# Nanobody design against a Telluria group response regulator

The target was a response regulator from the Telluria group.

Target sequence: METKSPWIAVVDDDAAICRALVRLLRSAGLSARAFPGGAAFLQAISEQHPCCVILDVHMPELTGLDVQARLATLAPEMGVILISGHPKPQEQFRALHQLPLAYLQKPVNDQLLLDAIAQVYPQGLLS

Starting nanobody, numbered sequentially along the chain: DVQLQASGGGSVQAGGSLRLSCVASQNLSENVQMGWYRQVPGSQRERVALIIGEYSDLAGSVEGRFTISRDNAKNSIYLQMNNLKPEDSAVYYCRAGKNRLYWGQGTQVTVSS

In silico complex, binder last:
């Protein structure tokens, strides 16, 4: 099927977080897929890009900031929402070539995540 | 659906100042990127200033002359433009995220020599 359905990627090395976020997104009617790290995610998107990626900053090997830097070249139109345990996550943005569309502090609140997605991709863009 | 309304444009002589305002139709989280872009007819819109949380980033061409700020209580962001130059003349737009539907109508800034 060549129909390009929008979908959201979740990239986090914590499998419990991946499961929880995918479940939340699907319960809200959104198509979502999880990846256990940046390398697996970057390999998968060579074939099809998600419209948006929810991206953990602190991962082994490739951090979320490393992944976002690669995305600025590979897929600049992809929306990035960062999730981070840092108390002031915006302080990590200085090293980025391209700012994320939104950020959330861990632990991720369900309603705050859905609100952020709606604010960056309002009605109709992801369904 | 969020709508954004930019205002505060006008005509000013070089060296002058203007303050642009952008009001959102409903509450926007400070954790969502907002910003100002500008467009001269026949050109692509170019980034002028972005703000997310307490962090702001200004295009090199306006650094030191423009300042972006946010007032969460009024669902607004502002662009203070000082020491204006003729090359700053453009229609200025505000934007939330990457959604092109929220560009709004923009506000014209005209700087004469």
């Amino acid at each position: 099927m060549e129909t390009k359905s929008p979908w959201i990627a979740v990239v986090d090395d914590d499998a419990a977080i991946c499961r929880a976020l995918v479940r939340l997104l699907r319960s809200a009617g959104l198509s979502a897929r999880a990846f256990p790290g940046g390398a697996a995610f970057l390999q998968a998107i060579s074939e099809q890009h998600p419209c948006c990626v929810i991206l953990d900053v602190h991962m082994p090997e490739l951090t979320g900031l490393d992944v976002q830097a690669r995305l600025a070249t590979l897929a600049p139109e992809m929306g990035v929402i960062l999730i981070s345990g840092h108390p002031k996550p915006q302080e990590q943005f200085r090293a980025l070539h391209q700012l994320p569309l939104a950020y959330l502090q861990k632990p991720v609140n369900d309603q705050l995540l859905l609100d952020a997605i709606a604010q960056v991709y309002p009605q109709g863009l992801l369904s | 659906d969020v709508q954004l309304q930019a205002s505060g444009g006008g005509s000013v002589q070089a060296g002058g100042s203007l303050r642009l305002s952008c009001v959102a139709s409903q509450n926007l989280s400070e954790n969502v990127q907002m910003g100002w872009y500008r467009q001269v007819p026949g050109s692509q819109r170019e980034r002028v200033a972005l703000i997310i949380g307490e962090y702001s980033d200004l295009a090199g061409s306006v650094e030191g002359r423009f300042t972006i700020s946010r007032d969460n209580a009024k669902n607004s962001i502002y662009l203070q433009m000082n020491n204006l130059k003729p090359e700053d003349s453009a229609v200025y737009y505000c934007r939330a995220g990457k959604n092109r539907l929220y560009w709004g109508q923009g506000t014209q800034v005209t700087v004469s020599s």

All structures and changes in binding described here came from computation, not experiment.

## 1. L50V+G97Y+N99L

The candidate L50V+G97Y+N99L underperformed the starting nanobody in silico. Originally, binder L50 in CDR2 rested against target L99, while in CDR3, G97 grazed target L101 and V120, and N99 lay against target P122 and L125. The candidate could not be placed reliably on the target, so its contacts offered no explanation. The starting sequence remained the baseline.

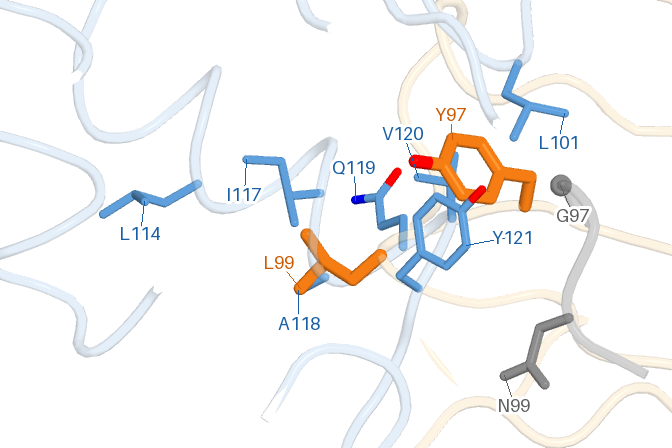
G97Y+N99L is laid onto the earlier pose near target L101, L114 and I117 to Y121, with old side chains gray, new ones orange and target residues blue. In every panel, a dashed line is a polar contact in that particular model; the text counts only contacts that most of the models share.

## 2. V32F+I52L+N99R

With V32F+I52L+N99R, the modelled interaction got weaker, and the set was dropped. Binder V32 in CDR1 had sat against target Q119 and V120, and binder I52 in CDR2 against target F93, P100, A102 and Y103. Changing the size or branching of these side chains may have spoiled their fit. However, no dependable pose emerged, and their effects could not be separated from the new charge in CDR3.

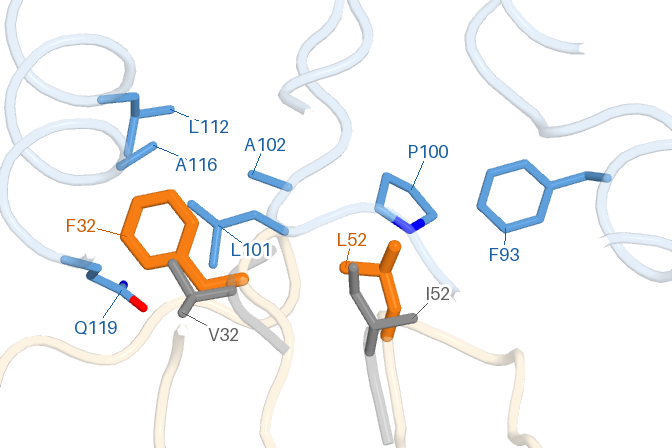
V32F+I52L is shown with target F93, P100, L101, A102, A116 and Q119.

## 3. L28F

L28F, in CDR1, was expected to help and became the baseline. Both the leucine and the phenylalanine leaned on target Q119, so the gain came without a new partner. The aromatic ring may have offered that glutamine a broader surface in this version of the binder.

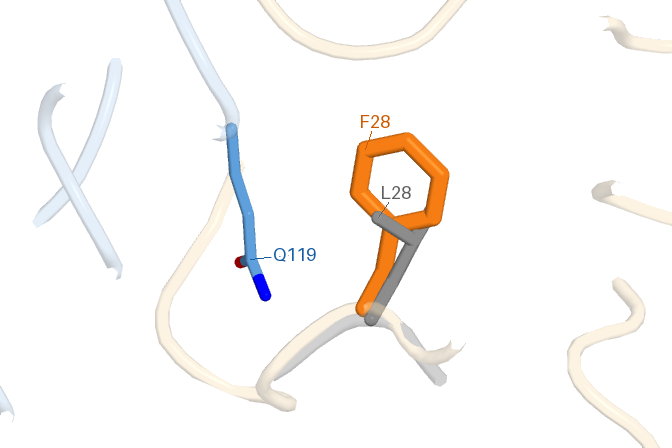
L28F is shown beside target Q119.

## 4. N99R

On its own, N99R weakened the modelled interaction and was not kept. The CDR3 asparagine had only brushed target V120 and P122. In a shifted pose, the arginine met target Q111 and made a backbone hydrogen bond to target D115.

Binder Q33 gained a backbone bond to target Q119, and binder I52 and D57 reached target L99. However, binder S29 lost its bond to target Q119, and binder N31 lost its backbone bond and packing with target Y103. Those CDR1 losses probably outweighed the gains.

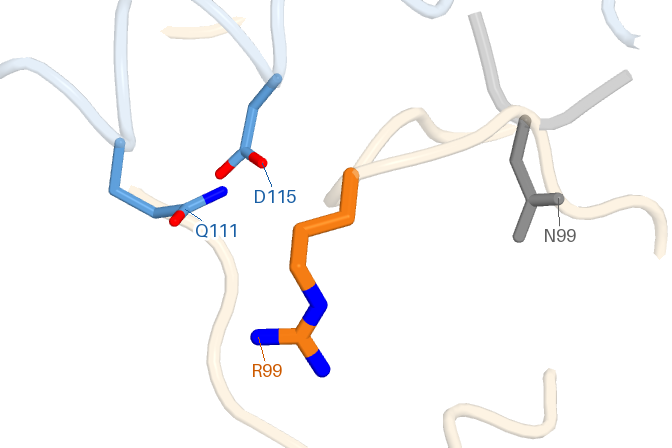
N99R is shown with target Q111 and D115, with the old binder laid onto the new pose.

## 5. D57E

D57E left the modelled interaction essentially unchanged, and the baseline stood. The CDR2 aspartate had just reached target L99, whereas glutamate, one methylene longer, packed against it. Closer contact between an acidic side chain and this leucine apparently added little.

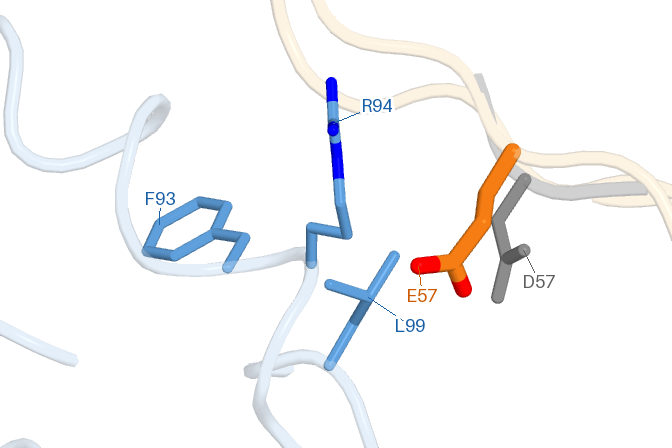
D57E is shown with target F93, R94 and L99.

## 6. F28I+K98G+N99R

F28I+K98G+N99R outperformed the baseline in silico, and all three substitutions were carried forward. Binder K98 had lain against target L101 and Y121 and hydrogen bonded to the backbone of target E77. Glycine gave up those contacts but kept the main-chain bond with target V120. Binder R99 now engaged target E77 through a salt bridge, packing and a bond to its backbone. In CDR1, I28 touched target Q119 more lightly than phenylalanine had, while binder S29 gained a hydrogen bond to it.

Since N99R alone had been predicted to hurt, context mattered. Removing the lysine may have opened a route to target E77, but no single substitution could be credited.

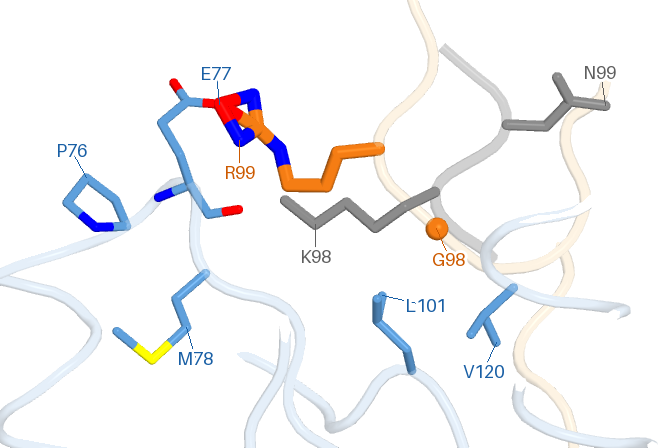
K98G+N99R is shown with target P76, E77, M78, L101 and V120, with the old binder laid onto the new pose.

## 7. L101G

The modelled interaction got much stronger with the CDR3 substitution L101G, which joined the baseline. The binder's leucine had made no lasting target contact, and the glycine only skimmed target V120 and P122.

The larger changes lay elsewhere. Binder Y102 gained packing against target Q119 and a hydrogen bond to the backbone of target A118, and binder N31 gained a bond to target Y103. Bonds from binder S29 to target Q119 and from binder G98 to target V120 were lost. Glycine's small size and backbone freedom plausibly let the neighbouring tyrosine settle against the target helix.

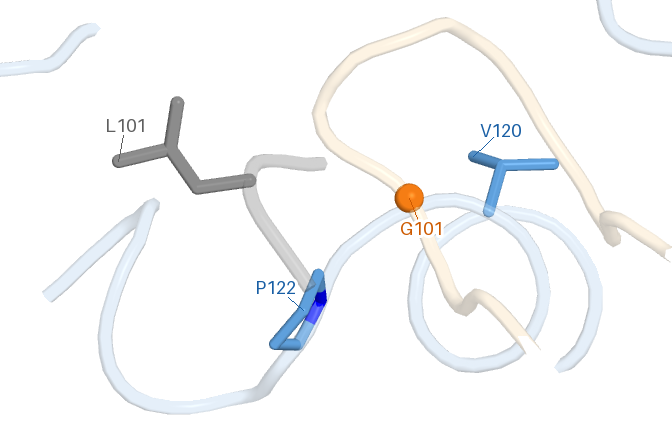
L101G is shown with target V120 and P122, with the old binder laid onto the new pose.

## 8. A96T

A96T was expected neither to help nor to hurt and was set aside. The CDR3 alanine had lightly touched target Q119 and V120, and threonine added a hydrogen bond to the backbone of that glutamine. Meanwhile, packing was lost between binder D1 and target P122 and between binder V32 and target Q119, which may have cancelled the benefit.

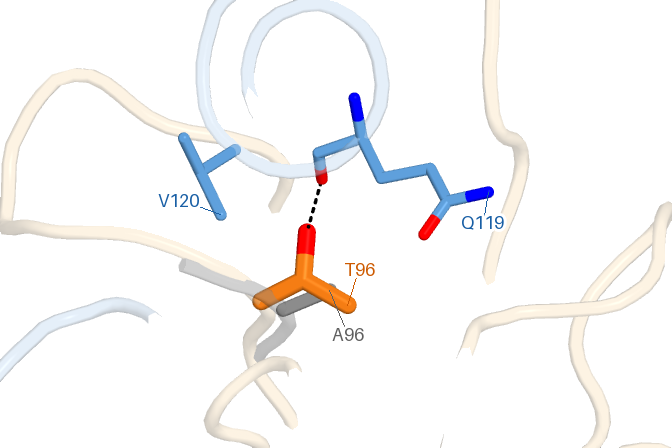
A96T is shown with target Q119 and V120.

## 9. Q33V

Q33V, in CDR1, underperformed by a wide margin in silico and was rejected. Valine preserved the main-chain pairing and packing with target L101, a strand residue, but could not replace the glutamine's side-chain hydrogen bond to the backbone of target P100. Binder I52 also came away from that proline, and binder D1 from target P122 and Q123. The long, polar side chain appeared to supply an anchor that backbone pairing alone could not.

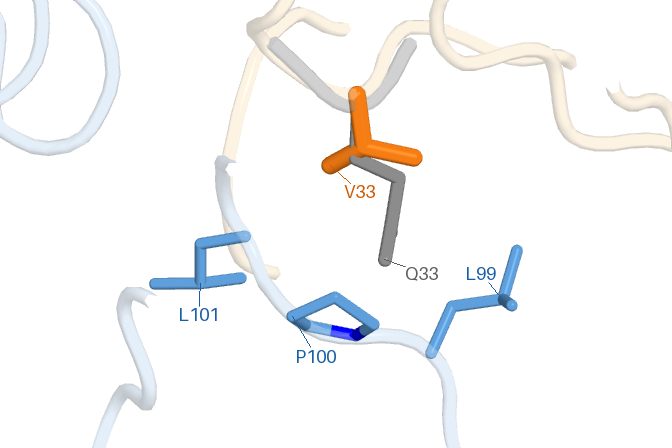
Q33V is shown with target L99, P100 and L101.

## 10. R99E

The charge reversal R99E performed on a par with the baseline in silico, so arginine stayed. Its salt bridge with target E77 disappeared, and the glutamate found no stable partner. This suggested that the bridge contributed little in this baseline, as often happens when water competes for a pair of surface charges.

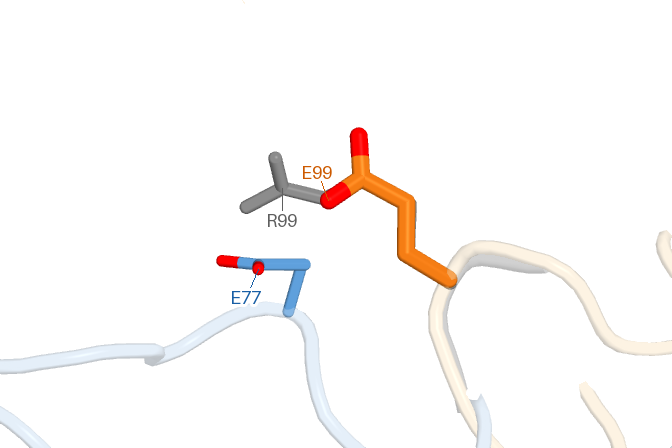
R99E is shown with target E77.

## 11. I28M+S29Y+Q33D

I28M+S29Y+Q33D was expected to hurt severely and was discarded. In the baseline, binder I28 and S29 both engaged target Q119, while binder Q33 held target P100 and L101. The candidate had no trustworthy pose. Aspartate is shorter than glutamine and lacks its amide donor, so losing the bond to target P100 was a plausible cause, though the other two substitutions could have contributed.

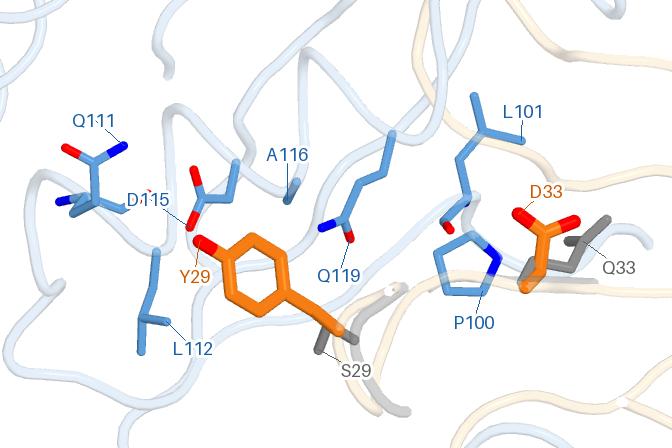
S29Y+Q33D is laid onto the earlier pose near target P100, L101, D115, A116 and Q119.

## 12. G53S

G53S made the modelled interaction much weaker, and glycine was retained. This CDR2 glycine had sat at the edge of target Y103, whereas serine made no persistent contact. Binder Q33, I52 and D57 gained contacts with target L99, but binder N31 lost a hydrogen bond to target Y103, and binder D1 left target P122 and Q123. Such widespread changes from so small an addition suggested that the loop needed glycine's compactness or its unusual backbone angles.

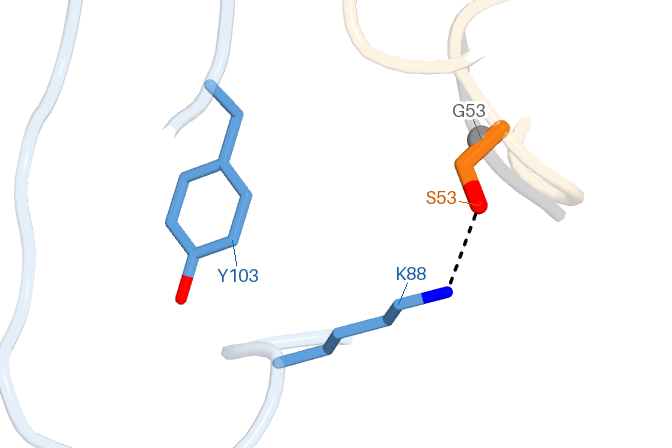
G53S is shown with target K88 and Y103.

## 13. G98A

In silico, G98A underperformed the baseline and was not adopted. Glycine had made only glancing contact with target L101 and V120, while alanine formed a main-chain bond with target V120 and packed against target Y121. Elsewhere, binder Y102 and D1 lost their bonds to the backbones of target A118 and Q123, respectively, and binder R99 lost its salt bridge. A closer local fit seemed to come at the expense of the surrounding CDR3 arrangement.

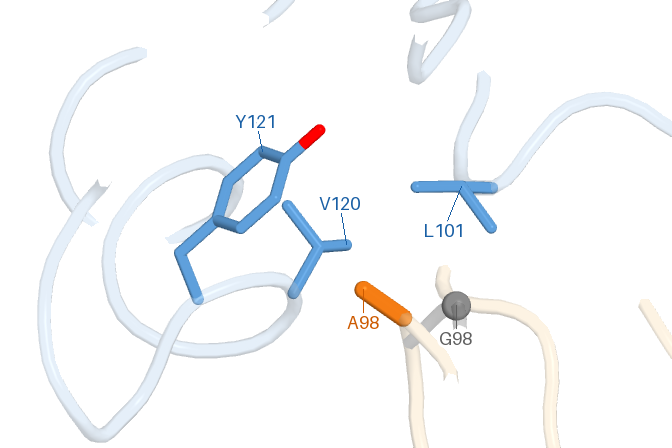
G98A is shown with target L101, V120 and Y121.

## 14. Y102D

Y102D was expected to hurt, so the CDR3 tyrosine stayed. It had hydrogen bonded to the backbones of target A118 and Y121 and lain against target Q119, Y121 and P122. Aspartate managed only a faint contact with target Q123. New bonds from binder S29 and Q33 apparently could not make up for the reach and surface of the aromatic side chain.

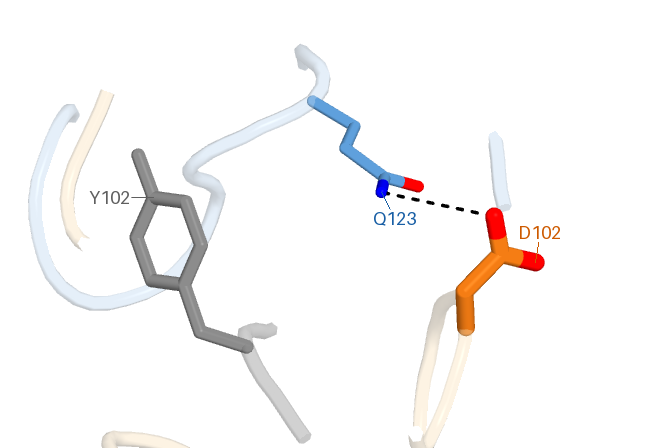
Y102D is shown with target Q123, with the old binder laid onto the new pose.

## 15. I28F

The modelled interaction got weaker with I28F, and isoleucine was kept. Both side chains rested on target Q119, but with phenylalanine, binder N27 lost its backbone bond to that residue and binder D1 lost its packing on target P122. Phenylalanine had outperformed leucine in candidate 3, but here it was compared with isoleucine and accompanied by a different CDR3. Its bulk may have suited this arrangement less well.

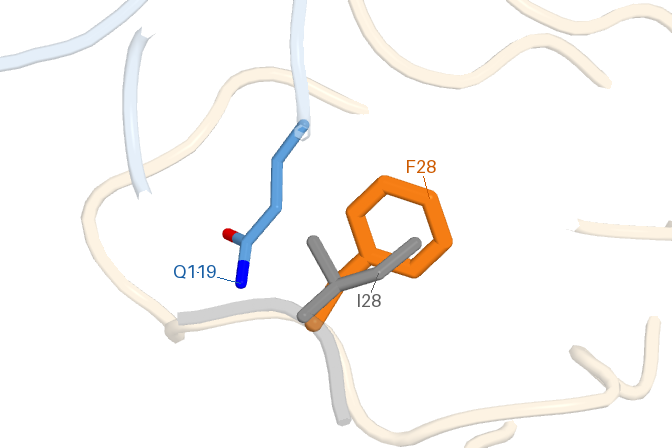
I28F is shown beside target Q119.

## 16. G98L

G98L was expected to hurt greatly and was dropped. Leucine packed against target Y121, replacing glycine's light contacts with target L101 and V120. As with alanine, binder R99 lost its salt bridge and binder Y102 its bond to target A118, but now the tyrosine also lost its packing on target Q119. The trend from glycine to alanine to leucine suggested that bulk here progressively displaced the tyrosine.

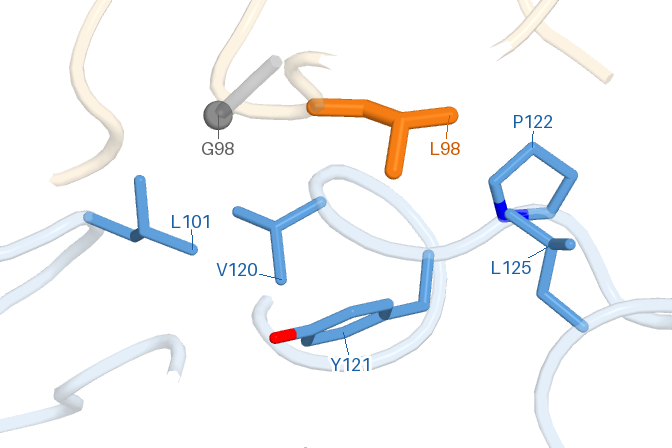
G98L is shown with target L101, V120, Y121, P122 and L125.

## 17. V32A+I52L+G53Q

V32A+I52L+G53Q heavily underperformed in silico, leaving the baseline in place. Binder V32 had fitted against target A116, Q119 and V120, whereas alanine made only marginal contacts. Leucine at binder position 52 kept target P100 but lost F93, A102 and Y103.

Binder Q53 reached target K88 and P89, with binder E54 forming a salt bridge to the lysine and binder Y55 bonding to the proline's backbone. Binder D1 and N27 lost contacts. Thinner hydrophobic packing could explain the result, but so could the loss of glycine, given G53S.

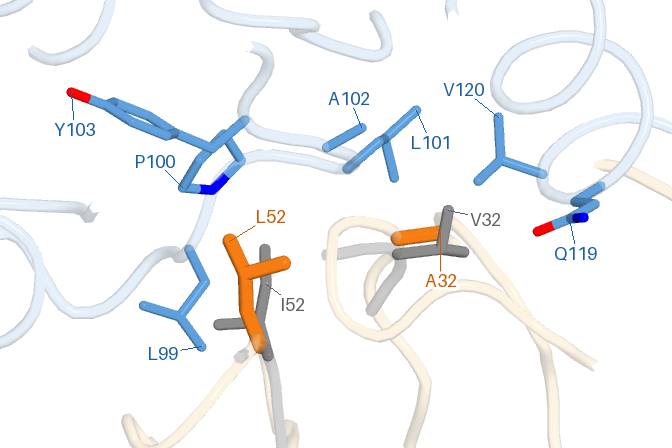
V32A+I52L is shown with target L99 to Y103, Q119 and V120.

## 18. R100M

R100M made no appreciable difference to the modelled interaction and was not carried forward. Both CDR3 side chains lay against target L125, and methionine also reached target M1. The contact with the leucine probably relied on a long aliphatic chain more than on charge.

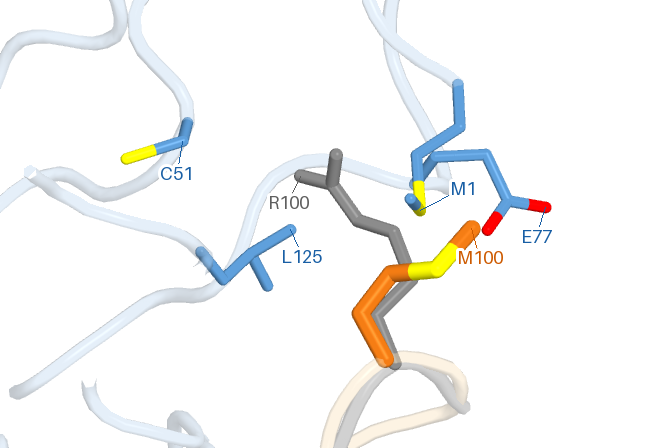
R100M is shown with target M1, C51, E77 and L125.

## 19. A96L

A96L roughly matched the baseline in silico, and alanine remained. Leucine turned a light touch on target Q119 into packing, and binder S29 gained a bond to the same residue. In exchange, binder V32 lost its packing there, binder D1 came off target P122, and binder Y102 lost its bond to target A118. As with threonine, the larger side chain seemed to redistribute contacts without a net gain.

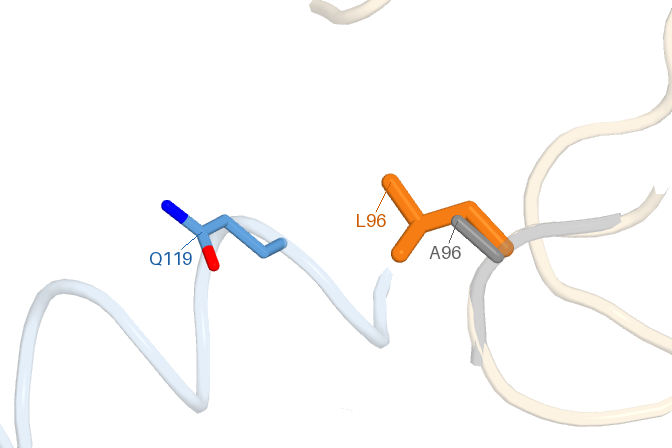
A96L is shown beside target Q119.

## The final design and what the target favors

Candidate 7 was the best design overall. It carried L28I+K98G+N99R+L101G relative to the start, its predicted interaction was much stronger, and its interface was modelled with confidence.

Final sequence: DVQLQASGGGSVQAGGSLRLSCVASQNISENVQMGWYRQVPGSQRERVALIIGEYSDLAGSVEGRFTISRDNAKNSIYLQMNNLKPEDSAVYYCRAGGRRGYWGQGTQVTVSS

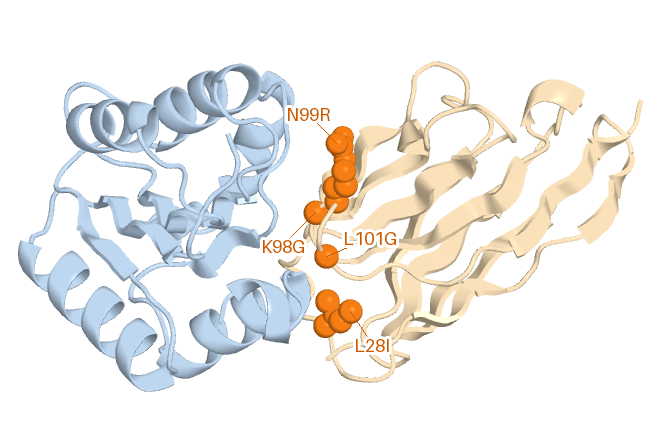
The final complex is shown with the target pale blue, the binder pale orange and side chains that differ from the start as orange spheres.

The predictions favored a binder whose CDR1 paired with the target strand, through main-chain bonds from N31 to target Y103 and from Q33 to target L101. Glutamine at binder position 33 also reached the backbone of target P100. Branched hydrophobic residues, binder I28 and V32, suited the helix around target Q119. In CDR2, aliphatic L50 and I52 and aromatic Y55 covered the patch around target F93, L99 and P100, although these three and binder V32 were never varied alone.

In CDR3, the predictions favored glycine at positions 98 and 101, with Y102 lying along target A118 to P122. Binder positions 57, 96, 99 and 100 tolerated the alternatives that proved neutral, and neither their added contacts nor the salt bridge to target E77 appeared decisive.

The models argued against shortening binder Q33, adding side chains at G53 or G98, exchanging Y102 for a small acid, or restoring F28 alongside the final CDR3. New local contacts generally brought no predicted benefit when they loosened the hold of CDR1 or binder Y102.